# A minibinder for a Schizophora dehydrogenase

The target is a dehydrogenase from Schizophora.

Target sequence: MADQLKSKIAVVTGASSGIGAAVVKDLLKLHLVVIGLARRIERVAELKQQLSAEEQQRLHVMHCDVTNAANVAEVFKKITLNHGPVHVLVNNAGCLRMGQLCDMPAEQIEEVLHTNVMGLIHCTRHAFAAMKEAAEAANAQPSGHVILINSILGHKVPVIPGHVPSLNIYPATKYAVTAINEIYRQEFRALGTRIKVTSISPGLVDTELITEEQKKICHGIILQPEDVSRAVMFALTSPPHVSIYELTIKPAGDMI

Starting binder sequence: SPELTIDETARNLERKGASPKLGRELAEFFAANGIYLTEEIFEGNTAEEVAQKVIKFMGKALV

Co-folded model of the target and the binder:
Amino acid sequence: MADQLKSKIAVVTGASSGIGAAVVKDLLKLHLVVIGLARRIERVAELKQQLSAEEQQRLHVMHCDVTNAANVAEVFKKITLNHGPVHVLVNNAGCLRMGQLCDMPAEQIEEVLHTNVMGLIHCTRHAFAAMKEAAEAANAQPSGHVILINSILGHKVPVIPGHVPSLNIYPATKYAVTAINEIYRQEFRALGTRIKVTSISPGLVDTELITEEQKKICHGIILQPEDVSRAVMFALTSPPHVSIYELTIKPAGDMI
Amino acid sequence: SPELTIDETARNLERKGASPKLGRELAEFFAANGIYLTEEIFEGNTAEEVAQKVIKFMGKALV
């Protein structure tokens, strides 16, 4: 199953740290050619120094603002020209701004919507076009795999006892991803492709965004980025006849 | 420092100013999300300050 991915082209958005960086490392271990997209490419370059020489040669770093449709189009065109057709797309770019819909700056609401929803759509549109074009040139059915890094917040909107909500639009954007997963699966099937779509919905994840002081006060059994990446790899290495629709992964949340 | 039980967390939140009901609800909410507190978070903090620290942590862990 993993051998079917060898030398295939993978694109990972939000590749600079956290879940994205863990996914990049695991894709390289599966012998894919990996294109890491990020707004700040220097942090992806730092990741490169943690890799073997052979892995470094298969990792390519490109600046991409997923909210900018023209930038995404240009980036995917360059990927196809310089490396070949995209086979795996991991939509991981995302953001969260704390506040209330009632009075937070509208620009922050728009930023979250554009990143988490429109950015995912921009990238998927171009990945799909590349997969379709490659299949036509090979006289074959389009194939590939689109991974949507979702959240448990794509399936519920939490209430924190005694506190004013502050997640605002973020759960709404993840609910949209939950729906988009089904929409793309239906479209890819109806259009005669073998392209798979999988939503990965993690709970709380220990990323570089969490400070050491915050870790001292919360001794949590929370997911590591590598746990999320393992779920991605499980979906990607499934047999051709198996489609993983949705994986929800959470810390083992018992009361110990 | 050892992780506090739900009962210990609720008791500490109450000691720091939460109502008994709110302290219990918060302690249960944190545990349901895999978040376990130690005595250290309560040192020099009110129950509200503790809750805000945990909420900020959770927000960063969601992205």

All structures and outcomes described here are computed predictions, and none has been tested by experiment.

## The binder's central loop and flanking helices

Trial 1 makes Glu3→Gln + Glu25→Ser + Tyr36→Val + Ile41→Val in the binder, and predicted affinity falls steeply from that of the parent sequence, the best design so far. In the parent, Glu3, Glu25 and Ile41 rest against target His219, Pro161 and Ile217, respectively. Binder Tyr36, in the central loop, lies against target Met255 and forms a backbone hydrogen bond with target His219. The variant has no reliable bound structure, perhaps because its shorter side chains cover less surface.

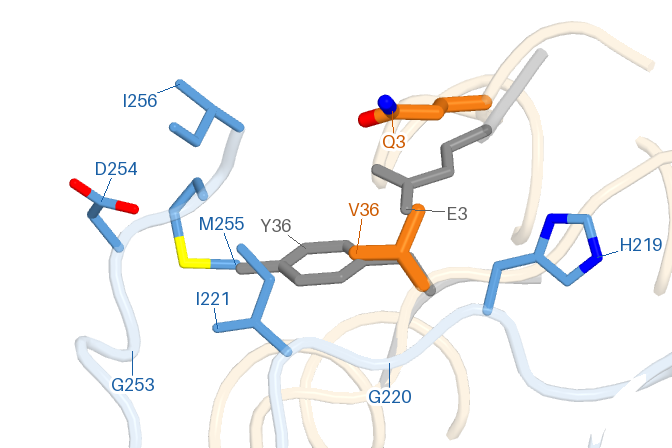
Tyr36→Val and Glu3→Gln are laid onto the parent's pose near target His219, Met255 and Ile256, with old side chains gray, new ones orange and target residues blue. These views use one predicted model apiece and draw its polar contacts as dashes; the text goes by what most predictions agree on, which may be fewer bonds.

In trial 2, the variant Leu22→Ile + Glu25→Ile + Phe29→Trp + Tyr36→Gly behaves as a severely compromised binder in the prediction. The first three positions, on binder helix 2, surround target Pro161 in the parent. Tryptophan may crowd that patch, and glycine may loosen the central loop, but the variant's placement is too uncertain to tell.

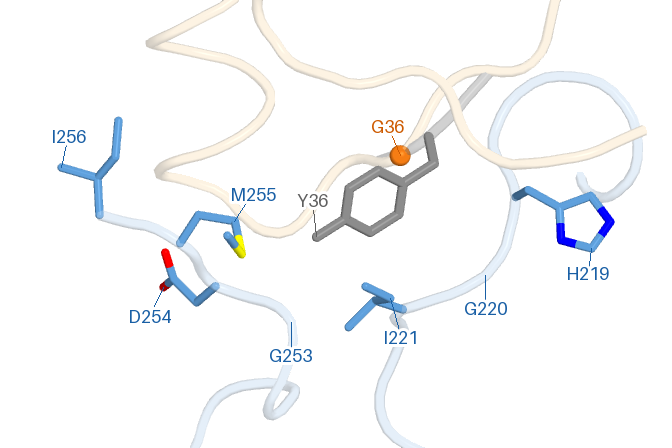
Tyr36→Gly is shown with target His219, Ile221, Met255 and Ile256.

Trial 3, Phe29→Gln + Ala51→Leu + Lys53→Thr + Lys56→Met, is predicted to underperform the parent by a wide margin. Binder Phe29 originally covers target Ile160 and Pro161. On helix 4, Ala51 meets target His163, Lys53 meets target Ile217, and Lys56 grazes target Gln214. No dependable pose emerges. Polar glutamine seems a poor partner for isoleucine and proline, though any of the four substitutions could contribute.

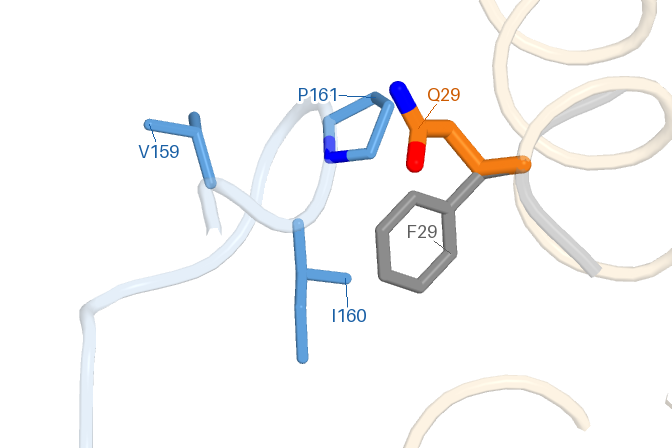
Phe29→Gln is laid onto the parent's pose beside target Val159, Ile160 and Pro161.

For Thr38→Leu + Ile41→Val + Ala61→Phe + Val63→His, in trial 4, modelled binding is heavily impaired. The parent's Thr38 and Ile41 touch target His219 and Ile217. Its Ala61 sits against target Leu204 and hydrogen-bonds through its backbone to target Val205, while its terminal Val63 nestles among target Cys95, Leu96 and Leu209. The variant cannot be placed with confidence, possibly because two rings overload a site that suits compact, nonpolar groups.

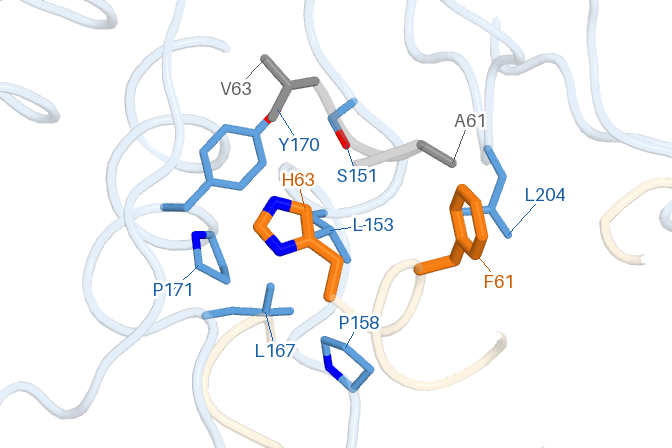
Val63→His and Ala61→Phe are laid onto the parent's pose near target Leu153, Leu167, Tyr170 and Leu204.

## Around target His219

With Tyr36→Phe alone, in trial 5, the binder is expected to bind about as well as the parent. The backbone hydrogen bond to target His219 survives, while the contact with target Met255 disappears, as does that between binder Lys53 and target Ile217. The hydroxyl appears dispensable in this background, where it has no hydrogen-bonding partner on the target. Tyrosine stays.

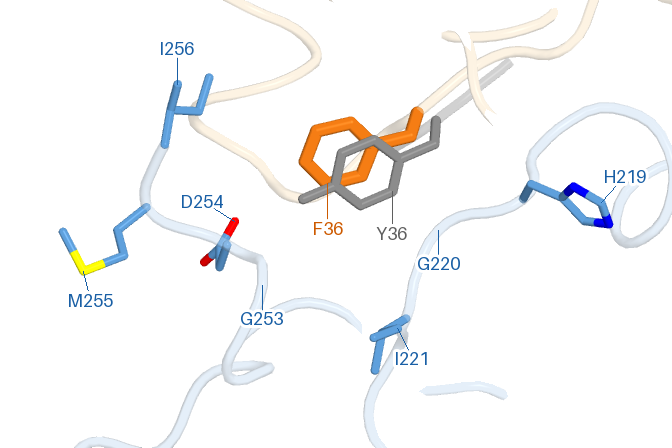
Tyr36→Phe is shown with target His219, Ile221, Met255 and Ile256.

Trial 6 introduces Tyr36→Val + Thr38→Val + Glu48→Asn + Phe57→Leu, and predicted affinity drops sharply. In the parent, positions 36 and 38 both engage target His219, Glu48 hydrogen-bonds to target His163, and Phe57 spans target Ile210, Gln214 and Cys218. The variant finds no convincing pose. Removing two aromatic rings could leave the interface underfilled, but their effects are not separated from the others.

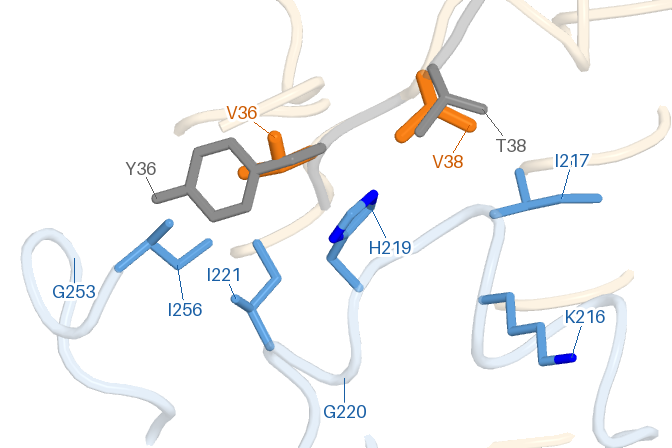
Tyr36→Val and Thr38→Val are shown near target Ile217, His219 and Ile221.

The Glu3→Gln variant of trial 7 is modelled as roughly equivalent to the parent and is not kept. Glutamine leans on target His219 as glutamate does, although binder Lys53 loses touch with target Ile217. The negative charge seems to matter little, so this substitution alone is unlikely to explain trial 1.

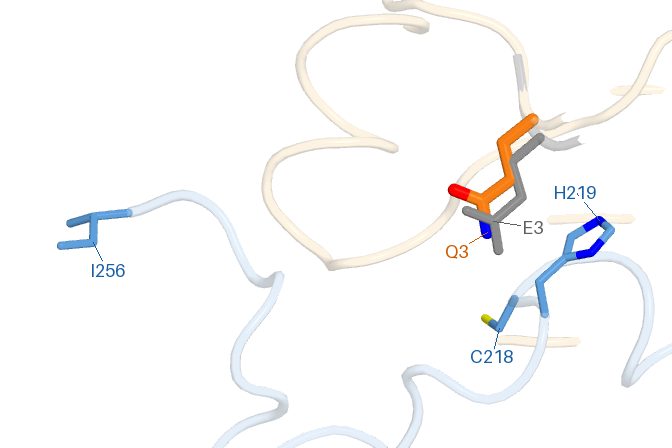
Glu3→Gln is shown with target Cys218, His219 and Ile256.

Trial 8, Glu3→Leu, outperforms the parent in predicted binding. Leucine keeps the contact with target His219 and also reaches target Ile256, and binder Tyr36 gains a hydrogen bond to the backbone of target Met255. Since merely removing the charge makes little difference, the benefit probably comes from setting a hydrocarbon side chain against the isoleucine. This variant becomes the parent sequence.

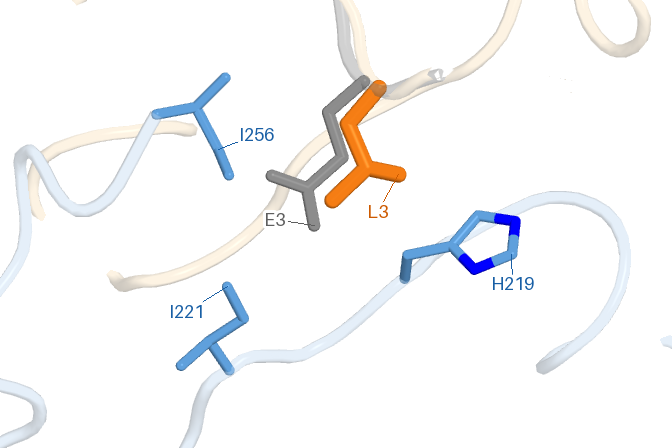
Glu3→Leu is shown with target His219, Ile221 and Ile256.

## Binder helices 2 and 4

In trial 9, computed binding improves with Ala18→Ser + Leu22→Ile + Ala51→Val + Lys60→Ala. Binder position 18 has no lasting target contact before or after, and Ile22 retains target Pro161. Val51 presses on target His163, which alanine only brushes, while binder Leu26 and Glu48 let go of that histidine. Ala60 keeps target Leu209 and Ile210 but gives up the hydrogen bonds to target Thr207 and Gln214, and binder Val63 picks up contacts with target Cys95 and Leu209.

Closer nonpolar packing may outweigh the lost hydrogen bonds, though no single substitution can take the credit. All four are carried forward.

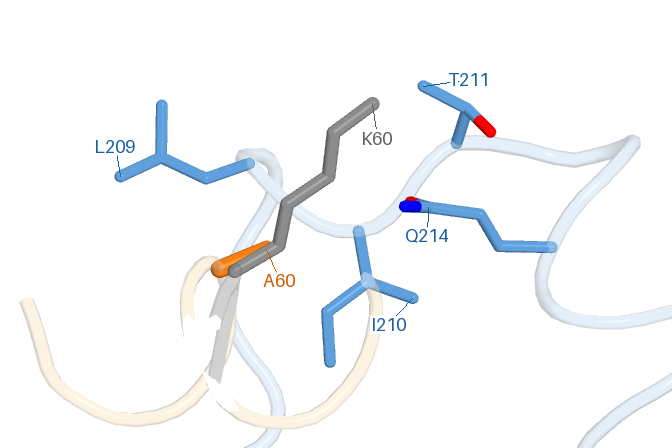
Lys60→Ala is shown with target Leu209, Ile210, Thr211 and Gln214.

With Glu25→Ile + Tyr36→Val + Gln52→Val + Phe57→His in place, the trial 10 binder is expected to bind far more weakly. The parent's Tyr36 now lies against target Ile221 and Ile256 and hydrogen-bonds to the backbone of target Asp254 and Met255. Binder Glu25 meets target Pro161, Gln52 hydrogen-bonds to target His163, and Phe57 covers the patch around target Ile210 and Cys218. The variant's pose is unresolved. Valine cannot form side-chain hydrogen bonds, and histidine is more polar than phenylalanine, so several losses may add up.

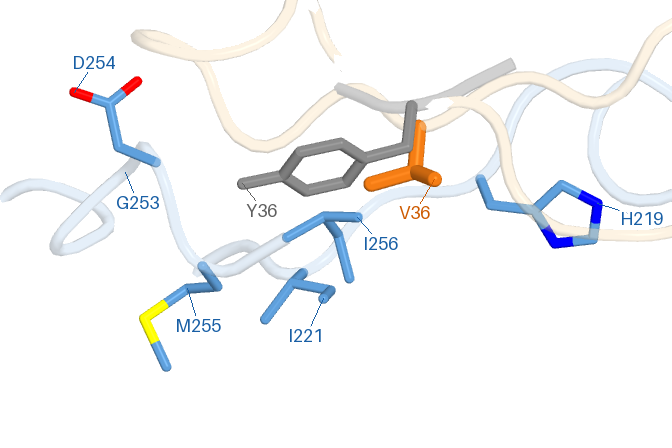
Tyr36→Val is laid onto the parent's pose near target Ile221, Asp254, Met255 and Ile256.

Trial 11 makes Arg24→Gln + Glu25→Tyr + Gly44→Asp + Glu48→Gln, and predicted affinity rises. Binder Tyr25 keeps the contact with target Pro161 and adds a hydrogen bond to the backbone of target Val159, while binder Phe29 gains target Pro158. Positions 24 and 44 stay clear of the target, and Gln48 newly skims target Gly162 and His163. Aromatic rings pair well with proline, making tyrosine a plausible contributor, but it is not tested alone. The whole set enters the parent sequence.

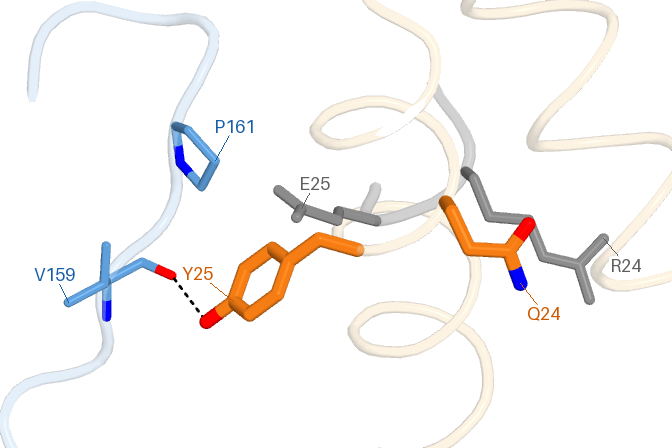
Glu25→Tyr and Arg24→Gln are shown with target Val159 and Pro161.

The Phe29→Thr variant of trial 12 behaves as a much weaker binder in the model. Phenylalanine covers target Pro158 and Ile160, whereas threonine makes only glancing contact with target Val159 and Ile160. The backbone hydrogen bond between binder Ala31 and target Asp254 also goes. This single substitution suggests that the site needs a large nonpolar group, consistent with the glutamine result in trial 3.

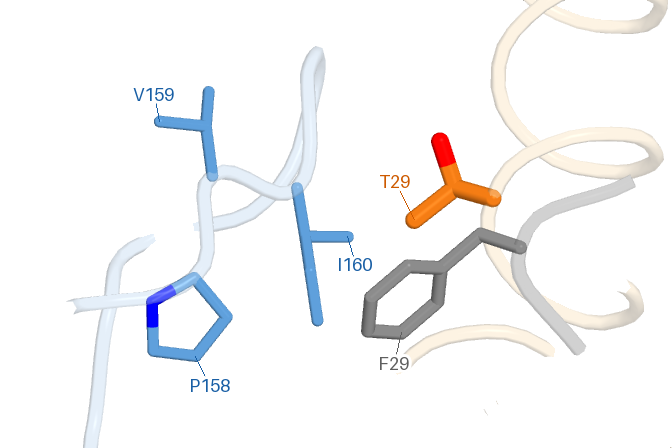
Phe29→Thr is shown with target Pro158, Val159 and Ile160.

## The central loop and the binder's C-terminus

Trial 13, Ile22→Leu + Gln24→Glu + Tyr36→Phe + Val63→Ile, falls far below the parent in predicted binding. Leu22 still meets target Pro161, and position 24 remains unengaged. Phe36 keeps its backbone bond to target His219 and its packing against target Ile221 and Ile256, but loses its interactions with target Asp254 and Met255. Ile63 holds target Leu96 and Leu209 but releases target Cys95 and Tyr170. Binder Leu26, Ala31 and Ala60 also shed contacts.

Tyr36→Phe is neutral in trial 5, before the tyrosine acquires its extra hydrogen bonds. The hydroxyl may matter more now, although the accompanying substitutions could also explain the drop.

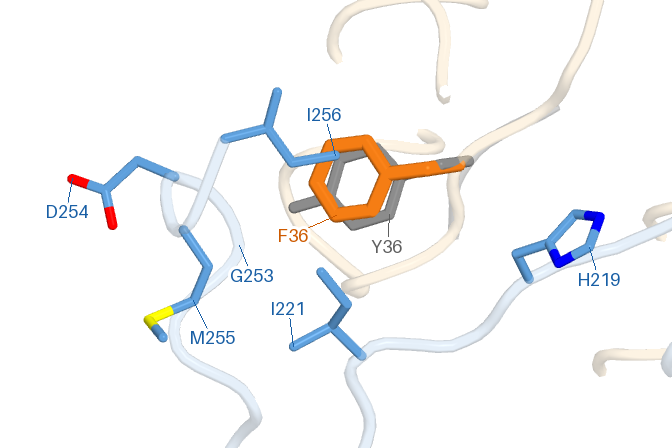
Tyr36→Phe is shown with target His219, Ile221, Asp254, Met255 and Ile256.

For Leu4→Met + Lys56→Arg + Ala61→Phe + Leu62→Gln, in trial 14, modelled binding is severely impaired. The parent's Leu4 only grazes target Ile256, Lys56 makes a backbone hydrogen bond with target Gln214, and Ala61 fits against target Leu204 and Ile210. Binder Leu62 sits among target Leu96, Leu153, Leu167 and Leu204, with a backbone hydrogen bond to target Tyr170. No trustworthy pose remains. Burying a polar amide among leucines is likely to be costly, as is crowding the neighboring position.

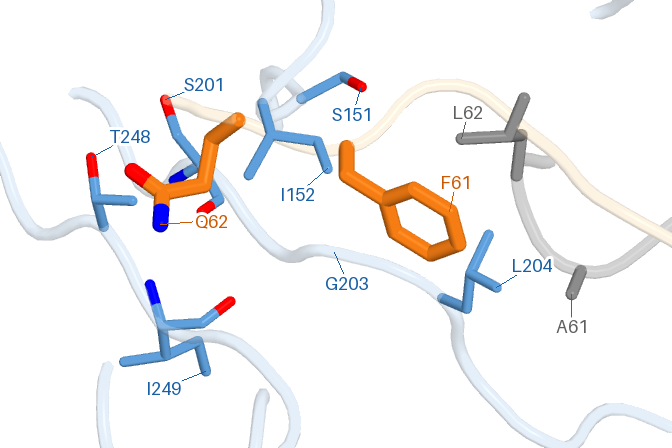
Leu62→Gln and Ala61→Phe are laid onto the parent's pose near target Ser151, Ile152, Gly203 and Leu204.

With Gly34→Pro + Ile35→Phe + Val51→Ile + Ala61→Phe, in trial 15, the binder is expected to bind much less well. In the parent, Gly34 forms a backbone hydrogen bond with target Ile221, Ile35 and Ala61 both touch target Leu204, and Val51 meets target Gly162 and His163. The variant has no well-defined pose. Proline restricts the backbone and lacks an amide hydrogen, and the two phenylalanines may compete for space. Every variant containing Ala61→Phe fares badly, though it never appears alone.

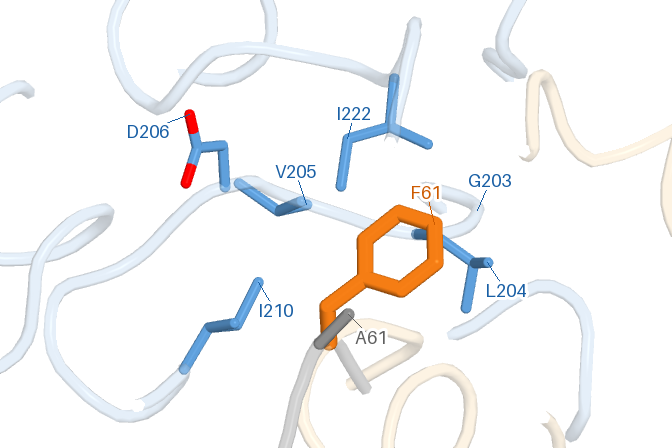
Ala61→Phe is laid onto the parent's pose near target Leu204, Val205, Ile210 and Ile222.

## What the target asks of a binder

The best design is the trial 11 variant, which combines the substitutions of trials 8, 9 and 11. It is predicted to bind far better than the starting binder, with a confidently modelled interface.

Final binder sequence: SPLLTIDETARNLERKGSSPKIGQYLAEFFAANGIYLTEEIFEDNTAQEVVQKVIKFMGAALV

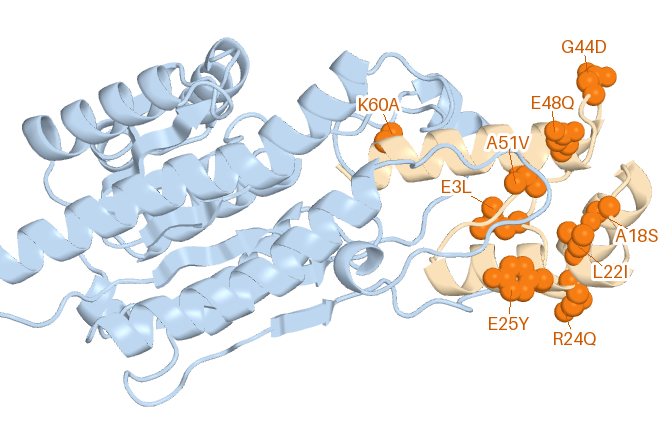
The final complex shows the target in pale blue and the binder in pale orange, with side chains that differ from the start as orange spheres.

The predictions favor nonpolar packing held in register by hydrogen bonds to the target's backbone. The clearest evidence, from single substitutions, supports leucine at binder position 3, beside target His219 and Ile256, and phenylalanine at position 29, over target Pro158 and Ile160.

Combined substitutions and contacts suggest the rest. Binder Ile22 and Tyr25 suit target Pro161, and Val51 suits target His163. In the central loop, Gly34 and Tyr36 bond to the backbone of target Ile221 and His219, with the tyrosine also reaching target Asp254 and Met255. Toward the C-terminus, the models favor aromatic Phe57, small Ala60 and Ala61, and aliphatic Leu62 and Val63 against the target's leucine-rich surface.

The predictions disfavor a small polar residue at binder position 29. More tentatively, they argue against proline at 34, loss of the ring at 36 or 57, bulk at 61, and polar side chains at 62 or 63.